# Mutations at the interface of a nanobody and a bacterial STAS domain-containing protein

Target, a bacterial STAS domain-containing protein: MTLKIEKVSDGRKTVVRLSGRLRSEHLDELKTQIDGDQSRIALDLDGVTLVDVEVIRFLNACEESGVDLLNCWPYIREWMLREQH

Starting nanobody: EVQLVESGGGLVQPGGSLRLSCAASGRTLSDLSNAWYRQAPGKGRELVAGIFRDGFPYYADSVKGRFTISRDNAKNTLYLQMNSLRPEDTAVYYCAAAERDILVLDGSETDVFDYWGQGTLVTVSS

This is the structural model for those sequences.
Amino acid sequence: MTLKIEKVSDGRKTVVRLSGRLRSEHLDELKTQIDGDQSRIALDLDGVTLVDVEVIRFLNACEESGVDLLNCWPYIREWMLREQH
Amino acid sequence: EVQLVESGGGLVQPGGSLRLSCAASGRTLSDLSNAWYRQAPGKGRELVAGIFRDGFPYYADSVKGRFTISRDNAKNTLYLQMNSLRPEDTAVYYCAAAERDILVLDGSETDVFDYWGQGTLVTVSS
Repeated sequence: MTLKIEKVSDGRKTVVRLSGRLRSEHLDELKTQIDGDQSRIALDLDGVTLVDVEVIRFLNACEESGVDLLNCWPYIREWMLREQH
Repeated sequence: EVQLVESGGGLVQPGGSLRLSCAASGRTLSDLSNAWYRQAPGKGRELVAGIFRDGFPYYADSVKGRFTISRDNAKNTLYLQMNSLRPEDTAVYYCAAAERDILVLDGSETDVFDYWGQGTLVTVSS
């Protein structure tokens, strides 16, 4: 089981820290954690150990909606770019 | 049934090169994502390199610039070209495959691969 989600909020900005395997089956739960104003949400990817293509598409949609991506691994960025065309 | 059979391992001096092969049967490798893992004595398996179904490769930091993963679809064979070999590259090397593309960032993640070969030993020693 394989994903840990930790939220830290200062009332103005919420950082959602992800640790472990971030796979398509985790997306429904993650979406409930980032409910609200997308411009006040950041996802911290430092602890992510693997991703699948559905997660990559989700991350692209999040960034387009104003969610900040923190500590995004270079290979994740490369795959996100490839999935945009 | 899917079978993966590695070959090409052997004894090589530091600074040398070796090419590993993984012949697949039962499925077309380009319908799968593929990877090479290795297991050094007394350690767990770790990712070396992966390649997506569309041919996009990725590498563990420890081998980047020295190793090249590739696939020959006509021969249904996965390759690992290993250059500038070091003693710490000594390990049993495994071919693995999965049903969907997965980017492995922590090389100890192994159970997301569905198919595995039996391994080929590479020894780097002077």

The site centred on a target strand, Leu50 to Asp52, and a neighbouring helix bearing Tyr75, Ile76, Trp79 and Arg82. The binder's CDR3 loop paired its backbone with target Thr49 and Val51, while its CDR2 loop lay against the helix. Residues are numbered sequentially along each chain, without an antibody numbering scheme. All structures and binding outcomes described here were computed, not measured.

## CDR2 and the flanks of CDR3

In trial 1, F52W with D111W likely made the nanobody a far looser binder than the starting design. Binder Phe52 had rested against target Trp79, and binder Asp111 had formed a salt bridge with target Arg21. The variant could not be placed reliably, leaving added bulk and lost charge as possible causes.

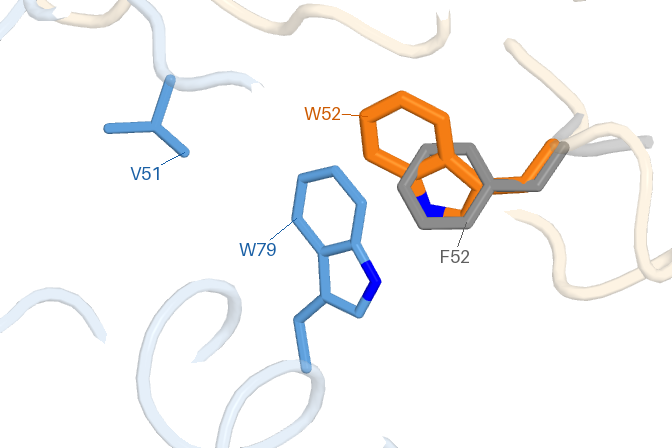
F52W near target Val51 and Trp79, overlaid on the earlier pose, with the old side chain gray, the new one orange and target residues blue. The close-ups each come from a single predicted structure, whose polar contacts are dashed; only those that persist from model to model count as bonds in the text.

The binder with Y59V and E109L, trial 2, was expected to bind about as avidly as the starting design, which was retained. Binder Val59 preserved the backbone hydrogen bond to target Tyr75. Leu109 lost a salt bridge to target Arg21 and a hydrogen bond to Thr49 but still touched both and Leu50, suggesting that packing could suffice there.

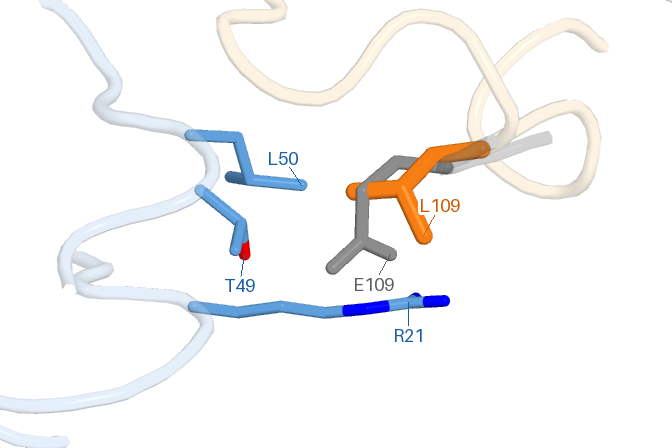
E109L beside target Arg21, Thr49 and Leu50.

In trial 3, the D101A and D106E variant was predicted to bind far less tightly than the starting design. Ala101 gained packing and a backbone bond with target Val53, Glu106 kept its contacts with target Thr49, and binder Arg100 gained a salt bridge. Binder Ile102 lost contact with target Leu50, but these changes did not readily explain so large a decline.

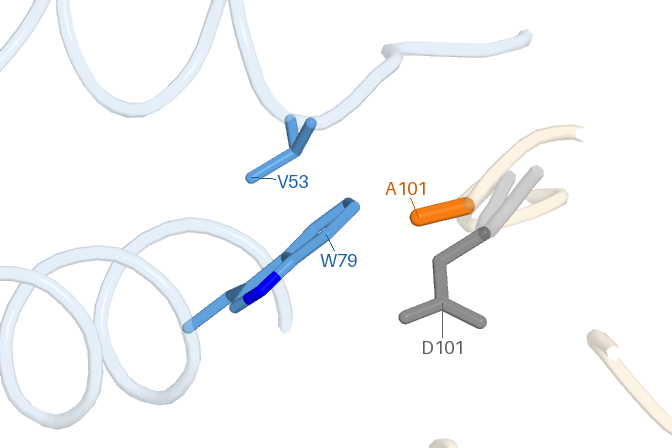
D101A beside target Val53 and Trp79.

Predicted binding after F52A, trial 4, was stronger, and this variant became the best design so far. Ala52 gave up contact with target Trp79, and binder Glu109 with target Leu50. However, binder Asp101 gained packing and a backbone bond with target Val53, and binder Arg100 a salt bridge with target Glu25. Removing the ring may have given CDR3 room to settle.

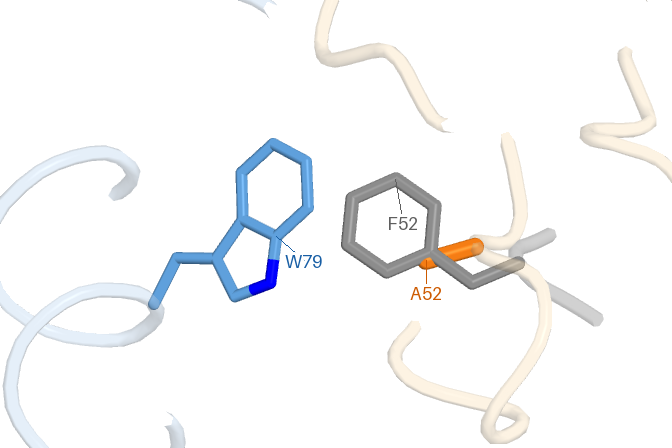
F52A opposite target Trp79.

## CDR3 between the target strand and helix

Following I102K in trial 5, the modelled complex was far less stable than that of the F52A design. Ile102 had lain against target Leu50 and Asp52, and no dependable pose emerged for lysine. Despite the nearby acid, a flexible, charged chain was probably a poor substitute for compact hydrophobic packing.

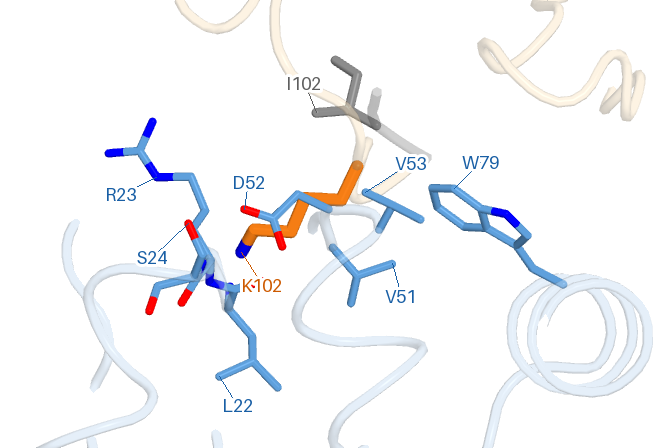
I102K overlaid on the earlier pose, near target Arg23, Asp52, Val53 and Trp79.

In trial 6, L103M with D111W likely made binding far looser than in the best design so far. Leu103 had nestled among target Val51, Tyr75, Ile76 and Trp79, while Asp111 had paired with target Arg21. The variant's placement was uncertain, and either mutation could have been responsible.

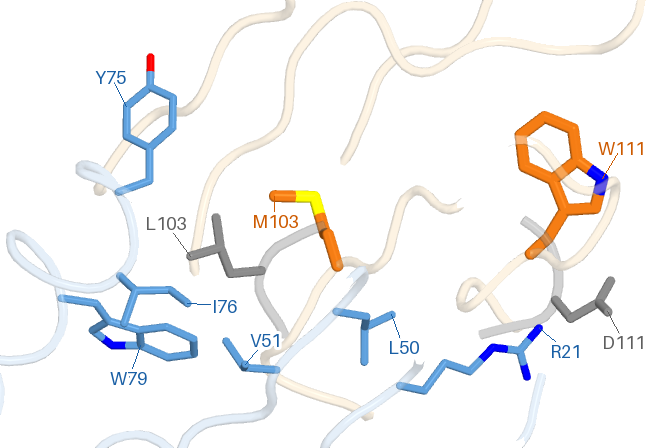
L103M and D111W overlaid on the earlier pose, with target Arg21, Val51, Ile76 and Trp79.

The binder with L103F, trial 7, was expected to bind far less avidly. Phe103 kept leucine's contacts and also reached target Trp73, while the backbone bond to target Tyr75 passed from binder Tyr59 to Phe56. That shift suggested that the ring fitted only by displacing its surroundings.

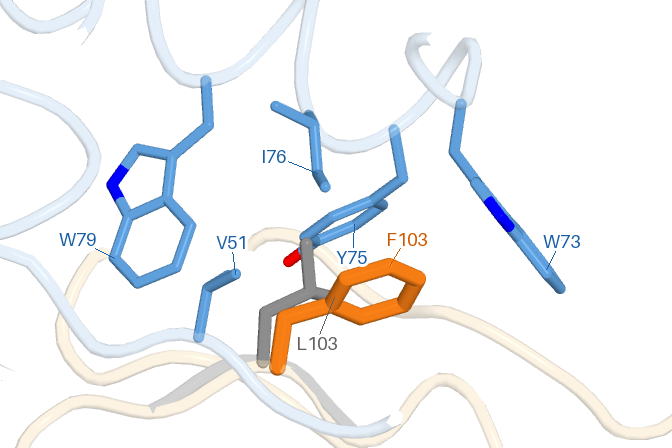
L103F among target Val51, Trp73, Tyr75, Ile76 and Trp79.

In trial 8, the L103R variant was predicted to bind far less tightly, and its position on the target was unresolved. Replacing leucine with arginine would put a long, charged group in a nonpolar pocket, probably at a high cost in desolvation.

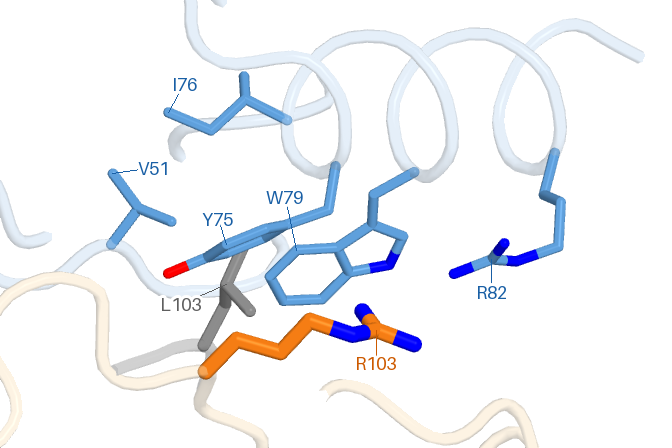
L103R with target Val51, Tyr75, Ile76, Trp79 and Arg82.

## The helix face and the strand edge

Computed binding after F56L and R100S, trial 9, was about the same, so the F52A design was retained. Leu56 kept the packing against target Glu78 and Arg82 and added Trp79. Ser100 lost salt bridges to target Glu25 and Asp52, but replaced a like-charge approach to target Arg23 with a hydrogen bond. Gains and losses may have cancelled.

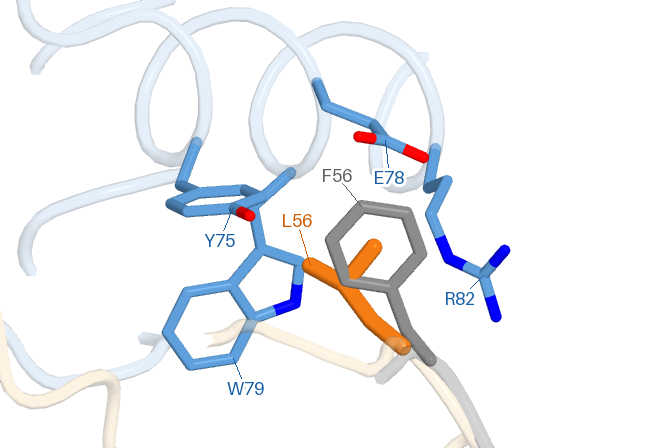
F56L beside target Tyr75, Glu78, Trp79 and Arg82.

Following V104N and D106N in trial 10, the predicted complex was far less stable and had no reliable geometry. Val104 had only grazed target Thr49 and Leu50, whereas Asp106 had bonded to the backbone of that threonine. Valine favors extended strands, so its loss may have disturbed the pairing, although neither mutation was tested alone.

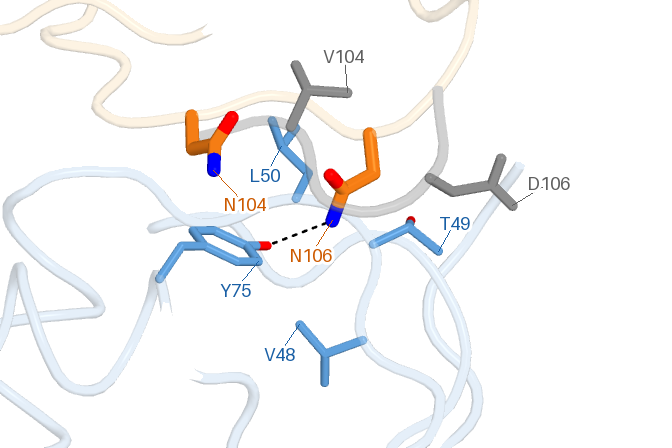
V104N and D106N near target Val48, Thr49, Leu50 and Tyr75.

In trial 11, D101E with L103Y likely produced a far looser binder. Tyr103 kept its backbone bond to target Val51 but left Tyr75 and Ile76 for Asp52 and Val53. Glu101 lost contact with target Trp79 and approached target Glu83. Both poorer pocket filling and charge repulsion were plausible causes.

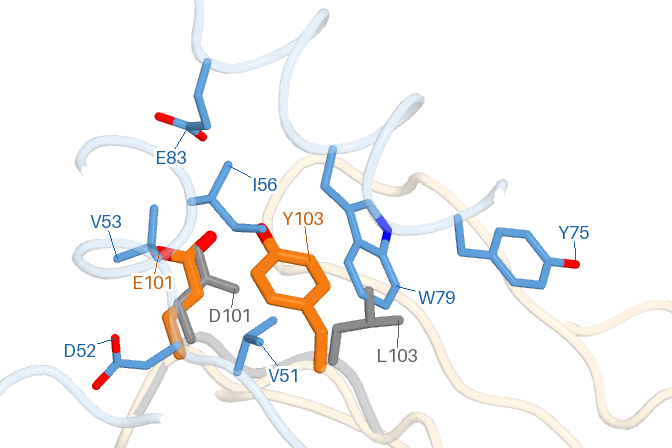
L103Y and D101E among target Val51, Asp52, Val53, Trp79 and Glu83.

The binder with Y58W and D106T, trial 12, was expected to bind far less avidly. Trp58 leaned on target Tyr75 as tyrosine had. Thr106 reached target Trp73 but lost the backbone bond to Thr49, and binder Leu103 withdrew from target Val51 and Ile76, suggesting that CDR3 had been unseated.

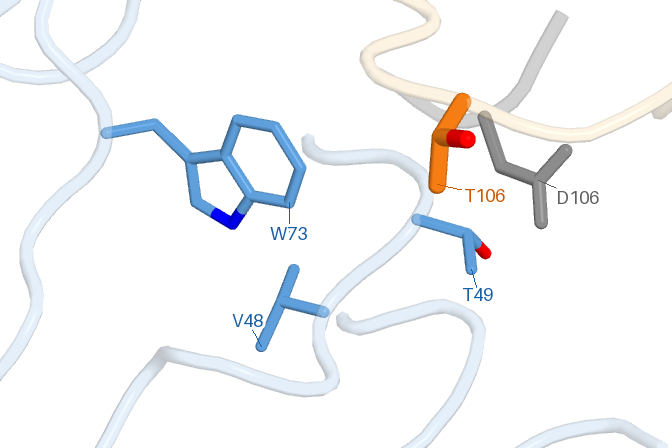
D106T beside target Val48, Thr49 and Trp73.

In trial 13, the Y59H variant was predicted to bind far less tightly than the best design so far. His59 kept the backbone hydrogen bond to target Tyr75, so the contacts offered no explanation.

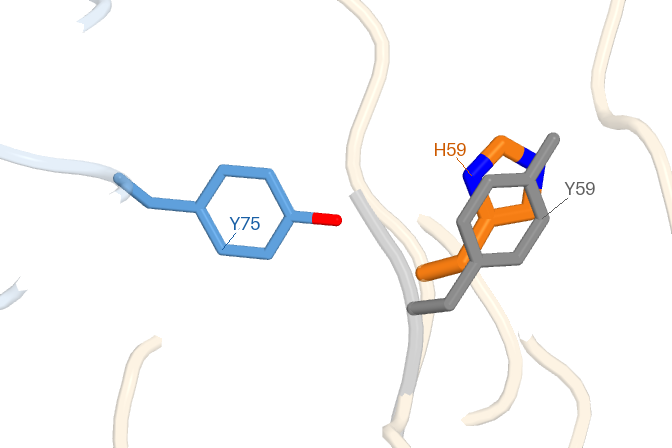
Y59H beside target Tyr75.

Modelled binding after L103Y alone, trial 14, was far weaker, with no trustworthy pose. Tyrosine was therefore unfavorable even without D101E. Like phenylalanine, it was probably too bulky for the space leucine had filled between target Val51 and the helix.

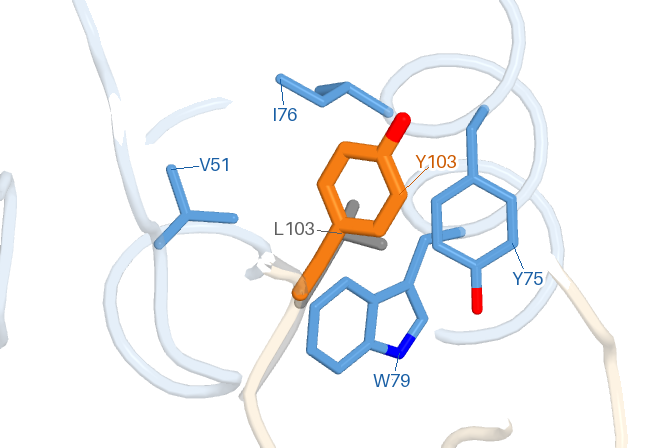
L103Y with target Val51, Tyr75, Ile76 and Trp79.

Following D101Y and E109H in trial 15, the computed complex was far less stable and its arrangement uncertain. Asp101 had sat against target Val53 and Trp79, and Glu109 against target Arg21 and Thr49. Crowding by the tyrosine was possible, but could not be separated from the effect of the histidine.

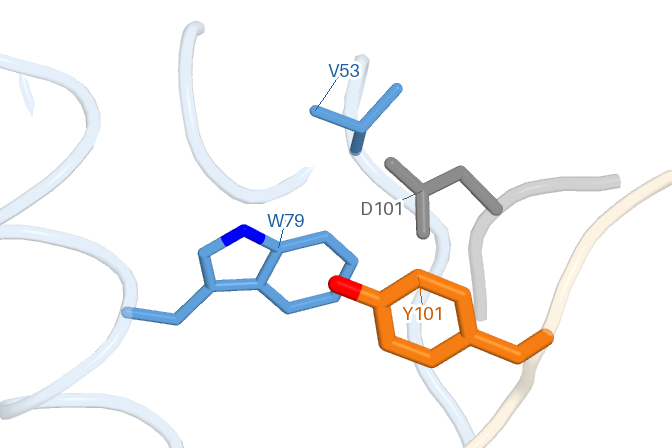
D101Y overlaid on the earlier pose, near target Val53 and Trp79.

## The patch around target Trp73

In trial 16, Y58M with L105T likely made binding far looser. Met58 still touched target Tyr75. Leu105 had covered target Val48, Thr49, Trp73 and Ile76; threonine added hydrogen bonds but lost the packing against Val48 and Ile76. Binder Leu103 also lost its packing against target Val51. The new polar bonds apparently could not replace hydrophobic burial.

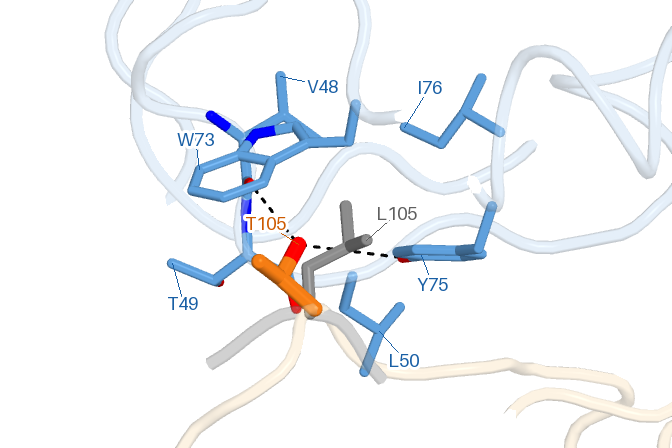
L105T among target Val48, Thr49, Trp73, Tyr75 and Ile76.

The binder with D101E and L105W, trial 17, was expected to bind far less avidly and could not be positioned with confidence. Tryptophan may have overfilled leucine's place beside target Trp73 and Ile76, although the longer acid near target Val53 could also have contributed.

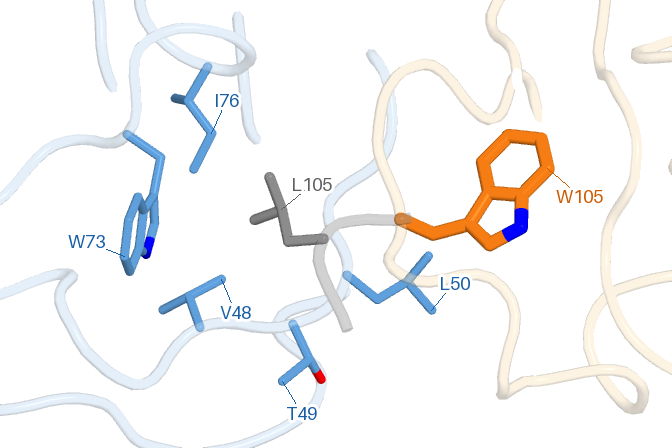
L105W with target Val48, Thr49, Leu50, Trp73 and Ile76.

## CDR2 and the surface around target Leu50

In trial 18, the A52P and E109I variant was predicted to bind more tightly than the F52A design, and both mutations were carried forward. Pro52 restored contact with target Trp79 without aromatic bulk. Ile109 gave up glutamate's polar bonds, kept its packing against target Arg21 and Thr49, and added Leu50. Together, these nonpolar contacts may have outweighed the losses, which included the salt bridge from binder Asp54 to target Arg82.

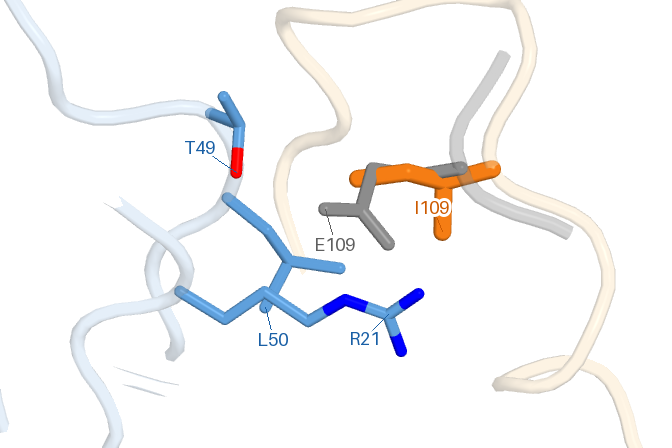
E109I beside target Arg21, Thr49 and Leu50.

Predicted binding after P57T and V112I, trial 19, was stronger than in the best design so far, and both were kept. Thr57, like proline, only brushed target Tyr75, and Ile112, like valine, rested on target Leu50. Binder Asp54 regained its salt bridge to target Arg82, adding packing and a backbone hydrogen bond, while binder Arg100 lost a hydrogen bond to target Ser24. A freer CDR2 backbone or fuller coverage of the target leucine could have accounted for the gain.

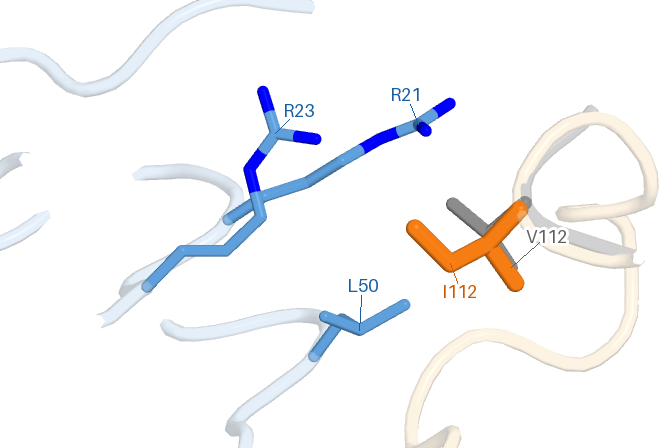
V112I near target Arg21, Arg23 and Leu50.

## The whole interface

The best design overall came from trial 19. It carried F52P, P57T, E109I and V112I relative to the start and was predicted to bind far more strongly, with a confidently modelled interface.

Final nanobody: EVQLVESGGGLVQPGGSLRLSCAASGRTLSDLSNAWYRQAPGKGRELVAGIPRDGFTYYADSVKGRFTISRDNAKNTLYLQMNSLRPEDTAVYYCAAAERDILVLDGSITDIFDYWGQGTLVTVSS

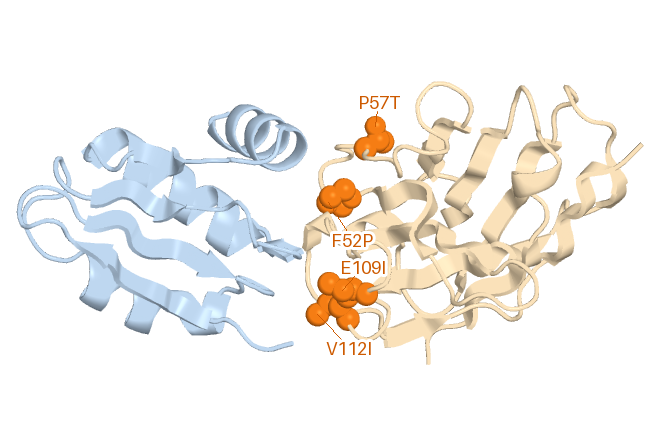
The final complex, with the target pale blue, the binder pale orange and side chains that differ from the start as orange spheres.

The predictions favored a CDR3 whose backbone, at positions 101, 103, 105 and 106, paired with target Val53, Val51 and Thr49. Medium-sized aliphatic side chains appeared to anchor it: binder Ile102 against the strand, Leu103 between strand and helix, and Leu105 beside target Trp73. Aromatic residues or arginine at 103 and lysine at 102 were the clearest choices to avoid. Every variant altering binder Asp101, Leu105, Asp106 or Asp111 also fared far worse, although these were only changed in pairs of mutations.

Around this core, the predictions favored nonpolar coverage of target Leu50 by binder positions 109 and 112, with binder Asp111 and Asp54 facing target Arg21 and Arg82, respectively. In CDR2, they preferred a compact residue at 52 to phenylalanine, and disfavored histidine at 59. Extra contacts alone did not ensure stronger predicted binding; side chains that fitted without disturbing the paired backbone seemed to matter more.